The target was the bacterial anaerobic ribonucleoside-triphosphate reductase-activating protein.

Target sequence: MHWLNIANIIEATEAEGPGLRFVIWVQGCLKRCKGCCNVDLLRIEPATLVTSGEIIQLLRQTAEKVRLEGVTFLGGEPMLQAEGLGDIAEAARHLGLSMMIFTGYKREEITESRFKGCNRLLNATDLLIDGEFEQHNIETKRNWVGSTNQRFHYLSNFYTSEIETRKLVVTNEWRISLQGDVVGNGLPFRIK

Starting minibinder sequence: NNDFYPMRFFYDGLPDGDYVMRFINSRGQIADVPVRLEDGEVSFQLDRDFVPDYDFRFSIRPAR

The two are predicted to dock like this:
Amino acid sequence: MHWLNIANIIEATEAEGPGLRFVIWVQGCLKRCKGCCNVDLLRIEPATLVTSGEIIQLLRQTAEKVRLEGVTFLGGEPMLQAEGLGDIAEAARHLGLSMMIFTGYKREEITESRFKGCNRLLNATDLLIDGEFEQHNIETKRNWVGSTNQRFHYLSNFYTSEIETRKLVVTNEWRISLQGDVVGNGLPFRIK
Amino acid sequence: NNDFYPMRFFYDGLPDGDYVMRFINSRGQIADVPVRLEDGEVSFQLDRDFVPDYDFRFSIRPAR
């Protein structure tokens, strides 16, 4: 059981990977990518402090209500919190859910930097998408990545490269409250 | 396959029915999209050429 600094959770979305996914955005990143759509998530400061056990309980409850395909870790930088995310990733695999992670680091950097808990986390991961967003190298063909430098790493047999060009049901989801607040996820559009 | 952005909007508190969503891109061009709201959800596709820079504004109104 570990503490996590969480920016947001969406229990069920189709816009953050293959199928219906439980999605966690973590707070904090050491990188300052130009054009990053998650600028507010780069600050290393408390957002919502919760235990991995509390999130695992929420995941189990959600999995009872809807048929999830998997769990996606996004946000700032998941590797900064790999111990707590490892707890969640192992629980998700025990439930038969796939594990997908976005990281701003290259896979080689993760291995060399030896982020605390990264090996355990990656051992529980089916798909790793690595690389910083590069606004000068906009992606136009592959799903879920913003720039052509980002790479899909298939760490298990759960997915194949077919998903990179699979026709998506949705690229973006937007939730509009009665007060007019707008929260979006998926492909990072700017809405005003 | 890559000609469109399929999108899903969820509106709290709007009754089911027919609406028009207006999109305005960064060049000031307007697209009015007739949509049906069911169980708080609206789905549609937006041409990639309308929003090549991922920037738009939107509003919604009843179709009447």
């Amino acid at each position: 059981m570990h503490w996590l600094n969480i920016a947001n959770i969406i229990e069920a979305t189709e816009a953050e990977g293959p199928g219906l996914r439980f999605v966690i955005w973590v707070q904090g990143c050491l990188k300052r990518c130009k054009g990053c759509c998650n600028v507010d998530l780069l600050r290393i400061e408390p957002a919502t402090l919760v235990t991995s056990g509390e999130i695992i309980q929420l995941l189990r409850q959600t999995a009872e209500k809807v048929r999830l395909e998997g769990v996606t870790f996004l946000g700032g930088e998941p590797m900064l919190q790999a111990e707590g995310l490892g707890d969640i990733a192992e629980a998700a695999r025990h439930l038969g859910l796939s594990m997908m992670i976005f990281t701003g680091y290259k896979r080689e950097e993760i291995t060399e930097s030896r982020f605390k808990g990264c090996n355990r986390l990656l051992n529980a991961t089916d798909l790793l998408i690595d690389g910083e967003f590069e606004q000068h190298n906009i992606e136009t063909k592959r799903n879920w990545v913003g720039s052509t430098n980002q790479r899909f790493h298939y760490l298990s047999n759960f997915y194949t490269s077919e998903i990179e060009t699979r026709k998506l049901v949705v690229t973006n989801e937007w939730r509009i409250s009665l007060q007019g607040d707008v929260v979006g996820n998926g492909l990072p559009f700017r809405i005003k | 396959n890559n000609d469109f952005y399929p999108m899903r909007f969820f509106y709290d508190g709007l009754p089911d029915g027919d609406y028009v969503m207006r999109f305005i891109n960064s060049r000031g061009q307007i697209a009015d999209v007739p949509v049906r709201l069911e169980d708080g959800e609206v789905s549609f596709q937006l041409d990639r050429d309308f929003v090549p820079d991922y920037d738009f504004r939107f509003s919604i109104r009843p179709a009447r």

All structures and outcomes below were predicted by computation, and none was checked by experiment.

## Variant 1: Y54L and F56D

The binder loop substitutions Y54L and F56D were together predicted to be tolerated, and the starting design remained the current lead. L54 kept the contact with target F189 and reached W174, but lost the backbone hydrogen bond to R190. D56 made no stable contact, whereas F56 had rested against target F189 and I191 and formed backbone bonds with R190 and K192. A new salt bridge from binder D53 to target R190, and a contact from binder D12 to target L178, may have offset these losses.

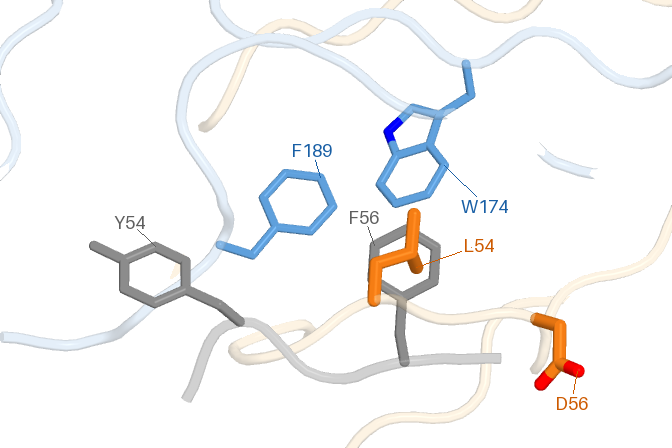
Y54L and F56D, with the old binder overlaid on the new pose, old side chains in gray, new ones in orange, and target W174 and F189 in blue. Each close-up shows one of several predicted models, with close polar atoms joined by dashes; some don't hold up in repeat predictions, and the text doesn't count them.

## Variant 2: Y5F and F9Y

Y5F and F9Y, both in the binder's first strand, came out behind in the prediction. Position 5 lost a hydroxyl and still lay against target L187 and F189, while position 9 gained one and still met target W174 and I176. The unchanged contacts did not explain the decline, and neither substitution could be singled out.

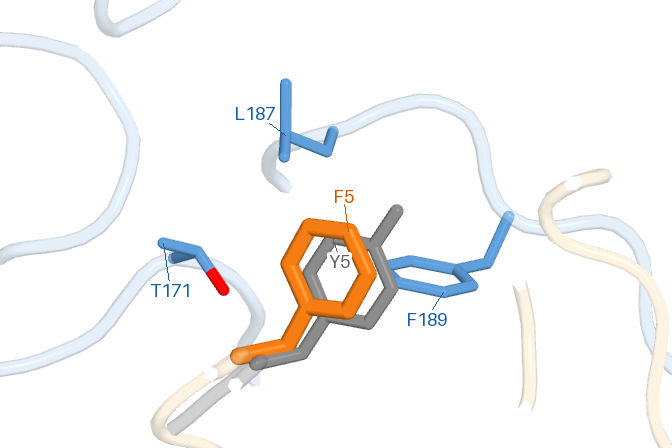
Y5F beside target T171, L187 and F189.

## Variant 3: F9W

With F9W, predicted affinity fell sharply. Binder F9 had sat against the hydrophobic side chains of W174 and I176 in a target strand, but the tryptophan variant could not be placed reliably on the target. The larger indole may have been a poor fit for the space that held the phenyl ring.

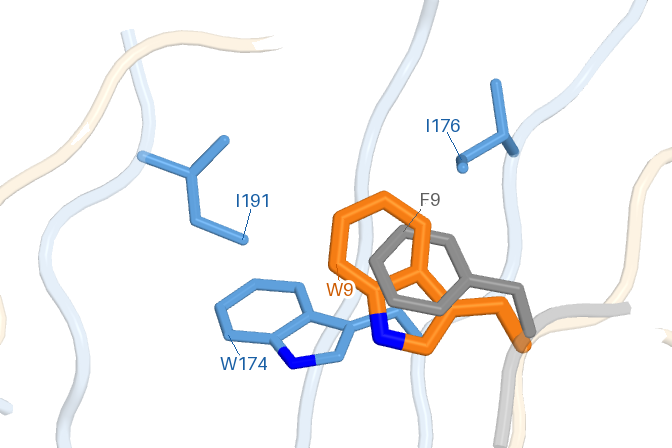
F9W with target W174, I176 and I191.

## Variant 4: Y5W and D12S

Combining Y5W with D12S was predicted to impair binding. W5 touched target L187 and F189, as the tyrosine had. S12, in the loop after the binder's first strand, kept the backbone hydrogen bond to target I176 but lost the aspartate's contact with S177. Either that loss or the added bulk at position 5 could have been responsible.

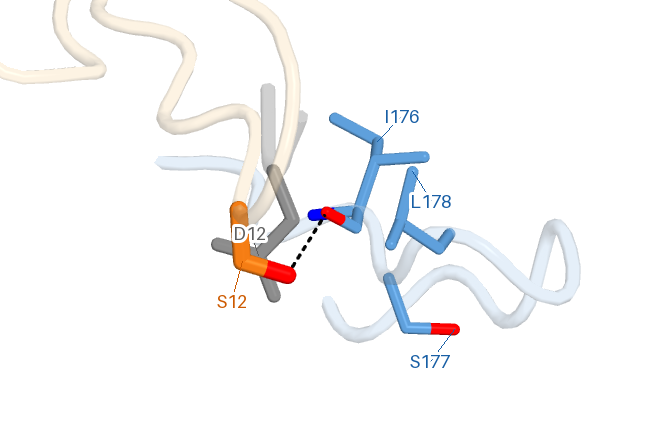
D12S near target I176, S177 and L178.

## Variant 5: F9N and D55P

The pair F9N and D55P was predicted to be severely damaging. In the current lead, F9 contacted target W174 and I176, and loop residue D55 formed a salt bridge with target K192. The variant had no dependable bound arrangement. Asparagine would offer little hydrophobic surface, and proline would remove the charge and constrain the loop, so both were plausible causes.

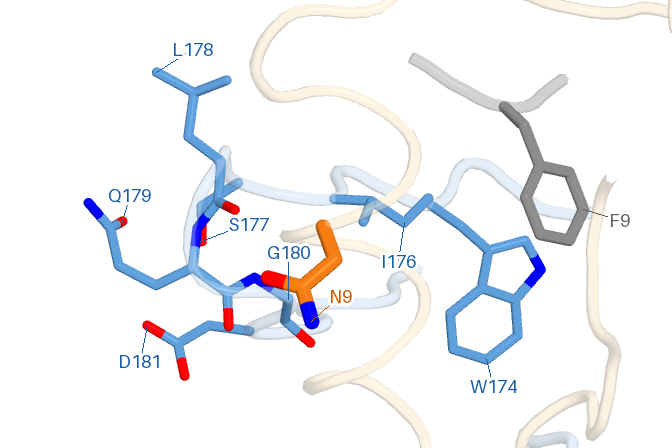
F9N, overlaid on the earlier design's pose, with target W174, I176, S177 and L178 among the residues drawn.

## Variant 6: D12M

D12M came out behind the current lead in the prediction. Methionine preserved the backbone hydrogen bond to target I176 and also leaned against that residue, but the contact with target S177 disappeared. Serine had lost the same contact, which suggested that aspartate suited this end of the target strand better than added hydrophobic surface did.

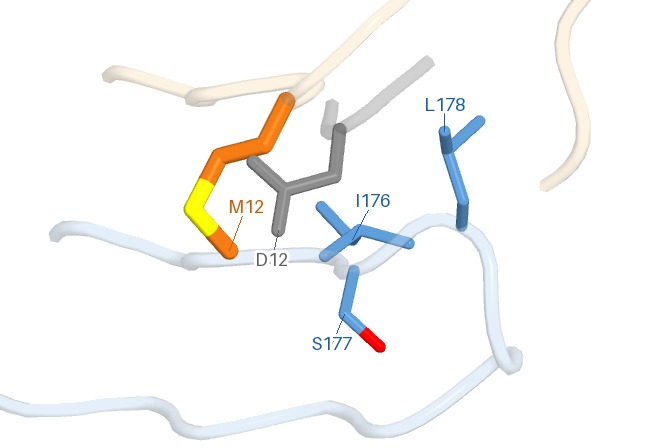
D12M alongside target I176, S177 and L178.

## Variant 7: F9Y

On its own, F9Y was predicted to impair binding strongly. The contacts of F9 with target W174 and I176 gave way to an uncertain placement of the binder, perhaps because a hydroxyl was unwelcome on this nonpolar patch. Tyrosine had kept those contacts in the less impaired variant 2, so it appeared unfavorable here without being impossible to accommodate.

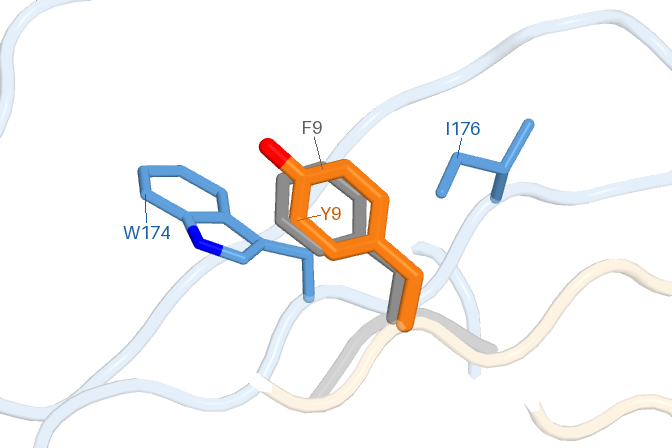
F9Y next to target W174 and I176.

## Variant 8: Y11E and D12E

With Y11E and D12E together, predicted affinity fell steeply. Y11, at the end of the binder's first strand, had covered target I176, while D12 bonded to that residue's backbone and touched S177. No trustworthy complex emerged for the variant. Placing a charge beside the isoleucine was a likely cost, although it could not be separated from the lengthening of side chain 12.

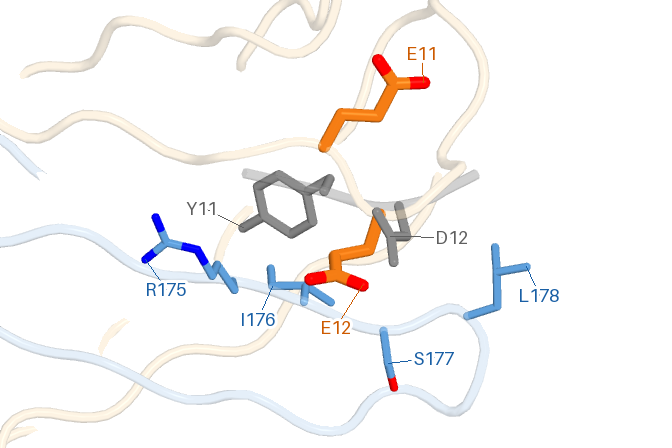
Y11E and D12E with target R175, I176, S177 and L178.

## Variant 9: R8E

The charge reversal R8E in the binder's first strand was predicted to be damaging. R8 had formed salt bridges with target E14 and E173, touched V170, and made backbone hydrogen bonds with N172 and W174. The variant's position on the target was unresolved, but repulsion between the new glutamate and the target's acidic side chains was a reasonable explanation.

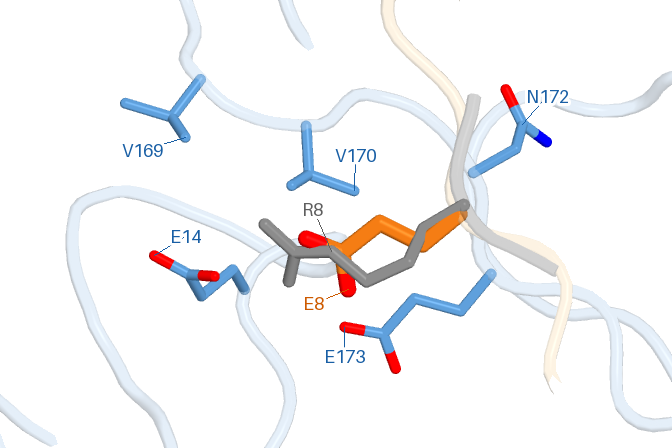
R8E among target E14, V169, V170, N172 and E173.

## Variant 10: R8S and F9Y

R8S combined with F9Y came out far behind in the prediction, with no convincing binding mode. Serine could not replace the arginine's salt bridges to target E14 and E173, and tyrosine again added a hydroxyl to the ring that had faced target W174 and I176. Because F9Y alone had been very damaging, this variant said little about serine itself.

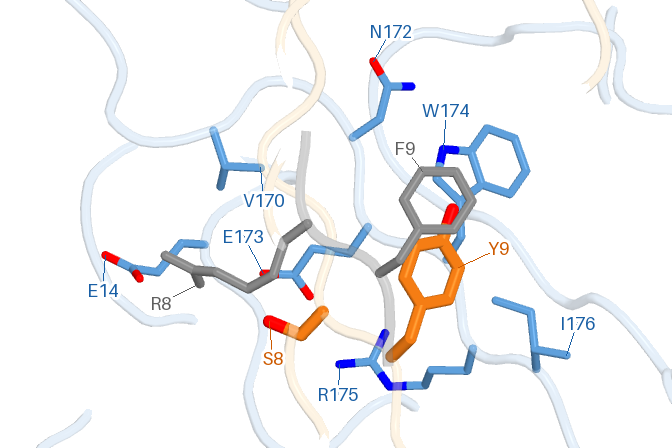
R8S and F9Y, superimposed on the earlier design's pose, near target residues including E14, E173, W174 and I176.

## Variant 11: V51L

The loop substitution V51L was predicted to improve binding and was carried forward in the current lead. Both valine and leucine contacted target F189, and binder D12 gained a contact with target L178. Leucine reaches farther from the backbone and may have fitted more closely against the aromatic ring, although its contact partner was unchanged.

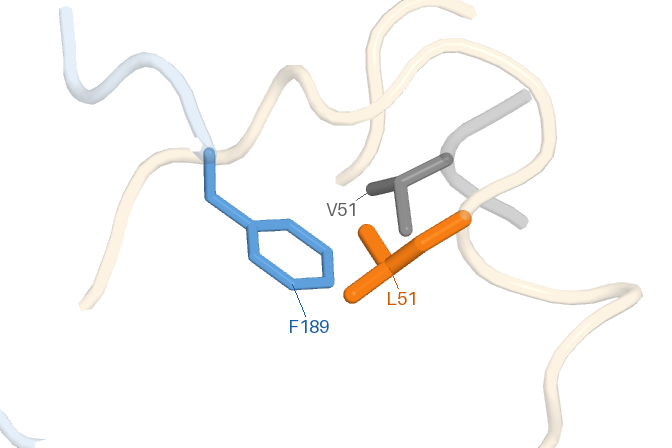
V51L beside target F189.

## Variant 12: F56N

F56N, made on the V51L background, was predicted to be highly damaging. In the current lead, F56 nestled against target W174, F189 and I191 and formed backbone hydrogen bonds with R190 and K192. N56 only grazed F189, and binder R57 lost its contact with target K192. The ring probably helped hold this loop against the target. Its removal had been tolerated in variant 1, but there it came with L54 and new contacts that may have compensated.

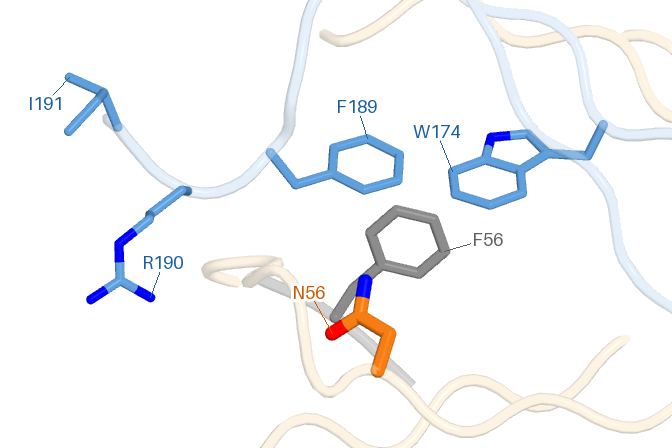
F56N with target W174, F189, R190 and I191.

## Variant 13: F10I

F10I caused a large fall in predicted affinity. This first-strand position kept its backbone hydrogen bonds to target W174 and I176 and its contact with R175, but no longer reached E173. Binder D12 also lost touch with target L178. A flat ring seemed able to span the side chains of E173 and R175 in a way that the branched isoleucine could not.

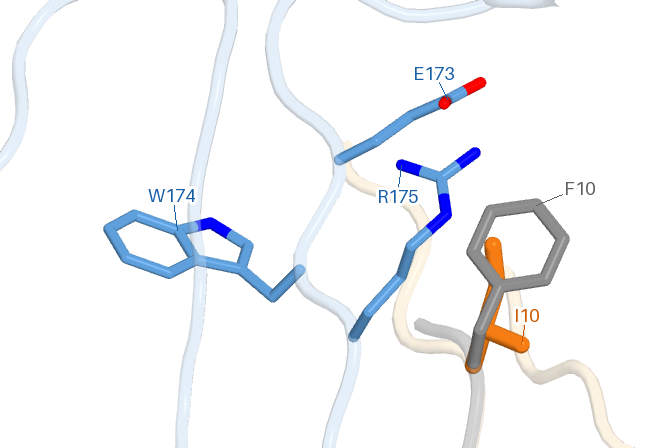
F10I opposite target E173, W174 and R175.

## Variant 14: N1W and F10G

N1W and F10G together came out far behind the current lead in the prediction. At the binder's N terminus, W1 contacted target T165, whereas N1 had only brushed K167. G10 retained the backbone bonds to target W174 and I176 but had no side chain to cover E173 and R175, and binder M7 lost its contact with target N172.

Binder D12 gained a salt bridge to target R175, binder R48 a hydrogen bond to the backbone of target T140, and binder Y54 a contact with target F133. These gains did not rescue the variant. Given the result for F10I, the missing ring was the likelier cause, though the effect of N1W was not isolated.

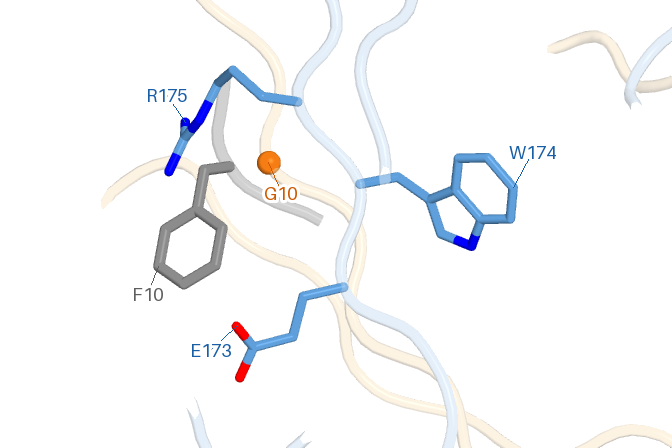
F10G near target E173, W174 and R175.

## Variant 15: Y11V and L51M

Y11V with L51M was predicted to impair binding. V11 still touched target I176, and M51 still touched target F189. Binder N2 gained a hydrogen bond to the backbone of target K141, while binder R8 lost its close packing against target E173. The smaller valine or the more flexible methionine may have fitted less well, but the contacts did not distinguish between them.

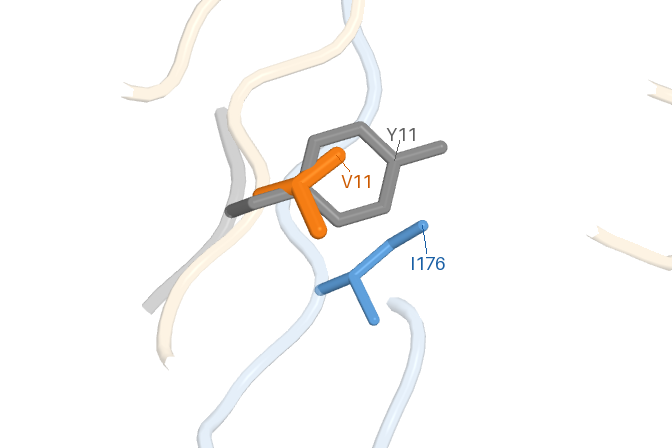
Y11V next to target I176.

## Variant 16: Y54N

Y54N was predicted to be strongly damaging. Asparagine kept both the contact with target F189 and the backbone hydrogen bond to R190, and the only contact lost was between binder M7 and target N172. This did not account well for so large an effect. Since leucine had been tolerated here in variant 1, the position may have needed a substantial nonpolar surface.

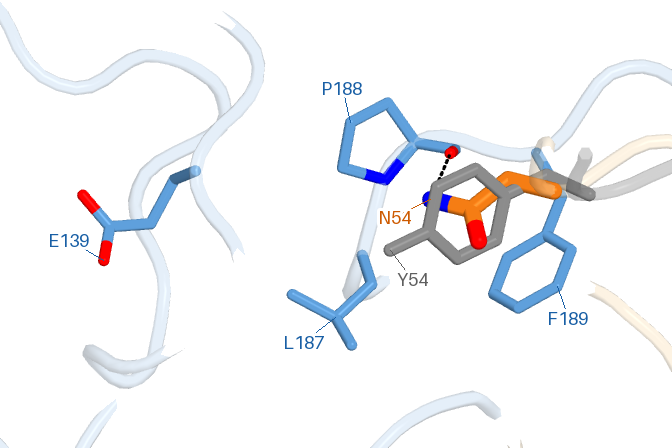
Y54N with target E139, L187, P188 and F189.

## Variant 17: Y5I and F9K

With Y5I and F9K, predicted affinity dropped far below that of the current lead. Y5 had lain against target L187 and F189, and F9 against target W174 and I176, but the variant could not be positioned with any certainty. A charged lysine on that hydrophobic patch was probably costly, in line with the other substitutions at position 9. Losing the ring at position 5 may also have contributed.

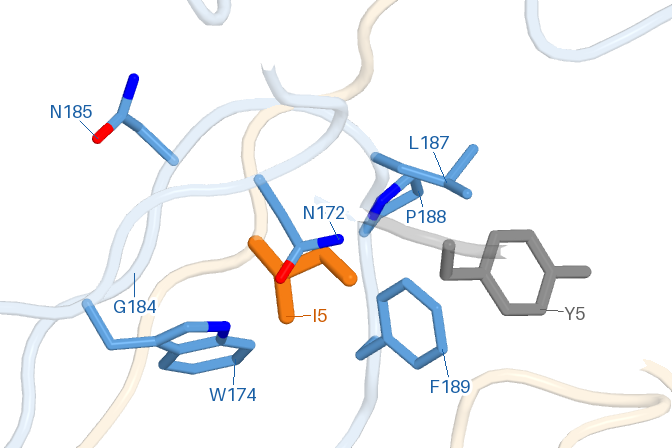
Y5I, laid over the earlier design's pose, with target residues including N172, W174, L187 and F189.

## Variant 18: D55E and F58Y

D55E and F58Y were together predicted to be advantageous, and both joined V51L in the current lead. E55 lay against target K192 in place of the salt bridge that D55 had made. In the binder's fifth strand, Y58 kept the contact with target I191 but gave up those with I176 and V182. Binder Y54 gained contacts with target I138 and P188, while binder R8 packed less against target E173 but kept the salt bridge. The gain may have come from the loop settling differently around Y54, and neither substitution could be credited alone.

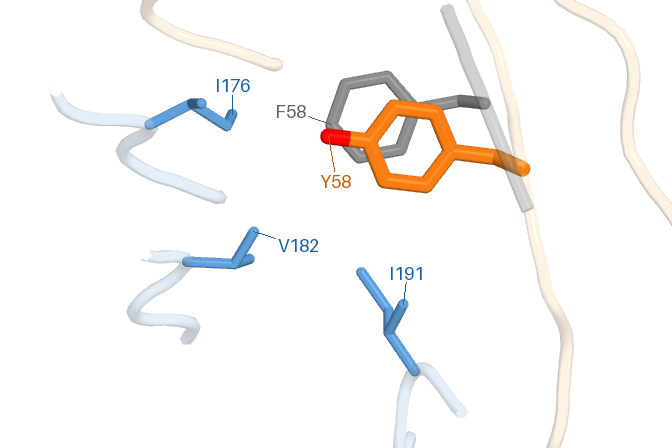
F58Y beside target I176, V182 and I191.

## Final design

The best design carried V51L, D55E and F58Y. It came out far ahead of the starting design in the prediction, and its interface was modelled with confidence.

Final sequence: NNDFYPMRFFYDGLPDGDYVMRFINSRGQIADVPVRLEDGEVSFQLDRDFLPDYEFRYSIRPAR

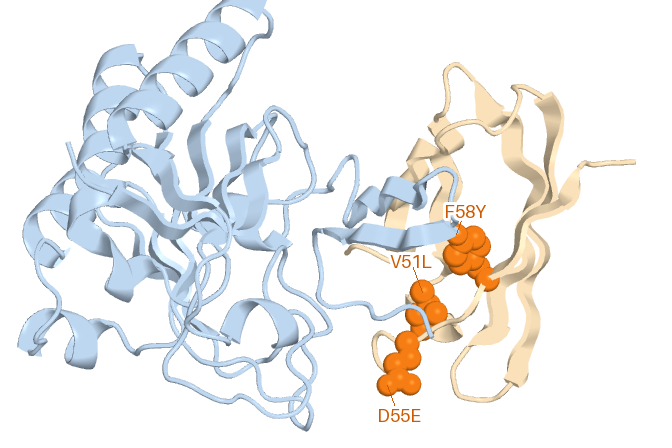
The whole final complex, with the target in pale blue, the binder in pale orange, and the side chains changed by V51L, D55E and F58Y as orange spheres.

## What the target wanted from a binder

The predictions favored a binder whose residues 6 to 12 paired, backbone to backbone, with target T171 to I176. Side chains mattered even where that pairing survived. The preferred ones were arginine at position 8 for target E14 and E173, phenylalanine at 9 for target W174 and I176, and phenylalanine at 10 across target E173 and R175. Aspartate was favored at 12, beside target S177. Tyrosines at 5 and 11 also fared best, although they were only replaced in paired substitutions.

The predictions also favored hydrophobic cover around target F189 and I191, supplied by leucine at binder position 51 and aromatic rings at 54 and 56, with backbone bonds to target R190 and K192. Glutamate at 55 and tyrosine at 58 were favored as a pair.

The changes to avoid, according to the predictions, were a negative charge at binder position 8, a larger or more polar side chain at 9, removal of the ring at 10, and a lone switch to a small polar residue at 54 or 56.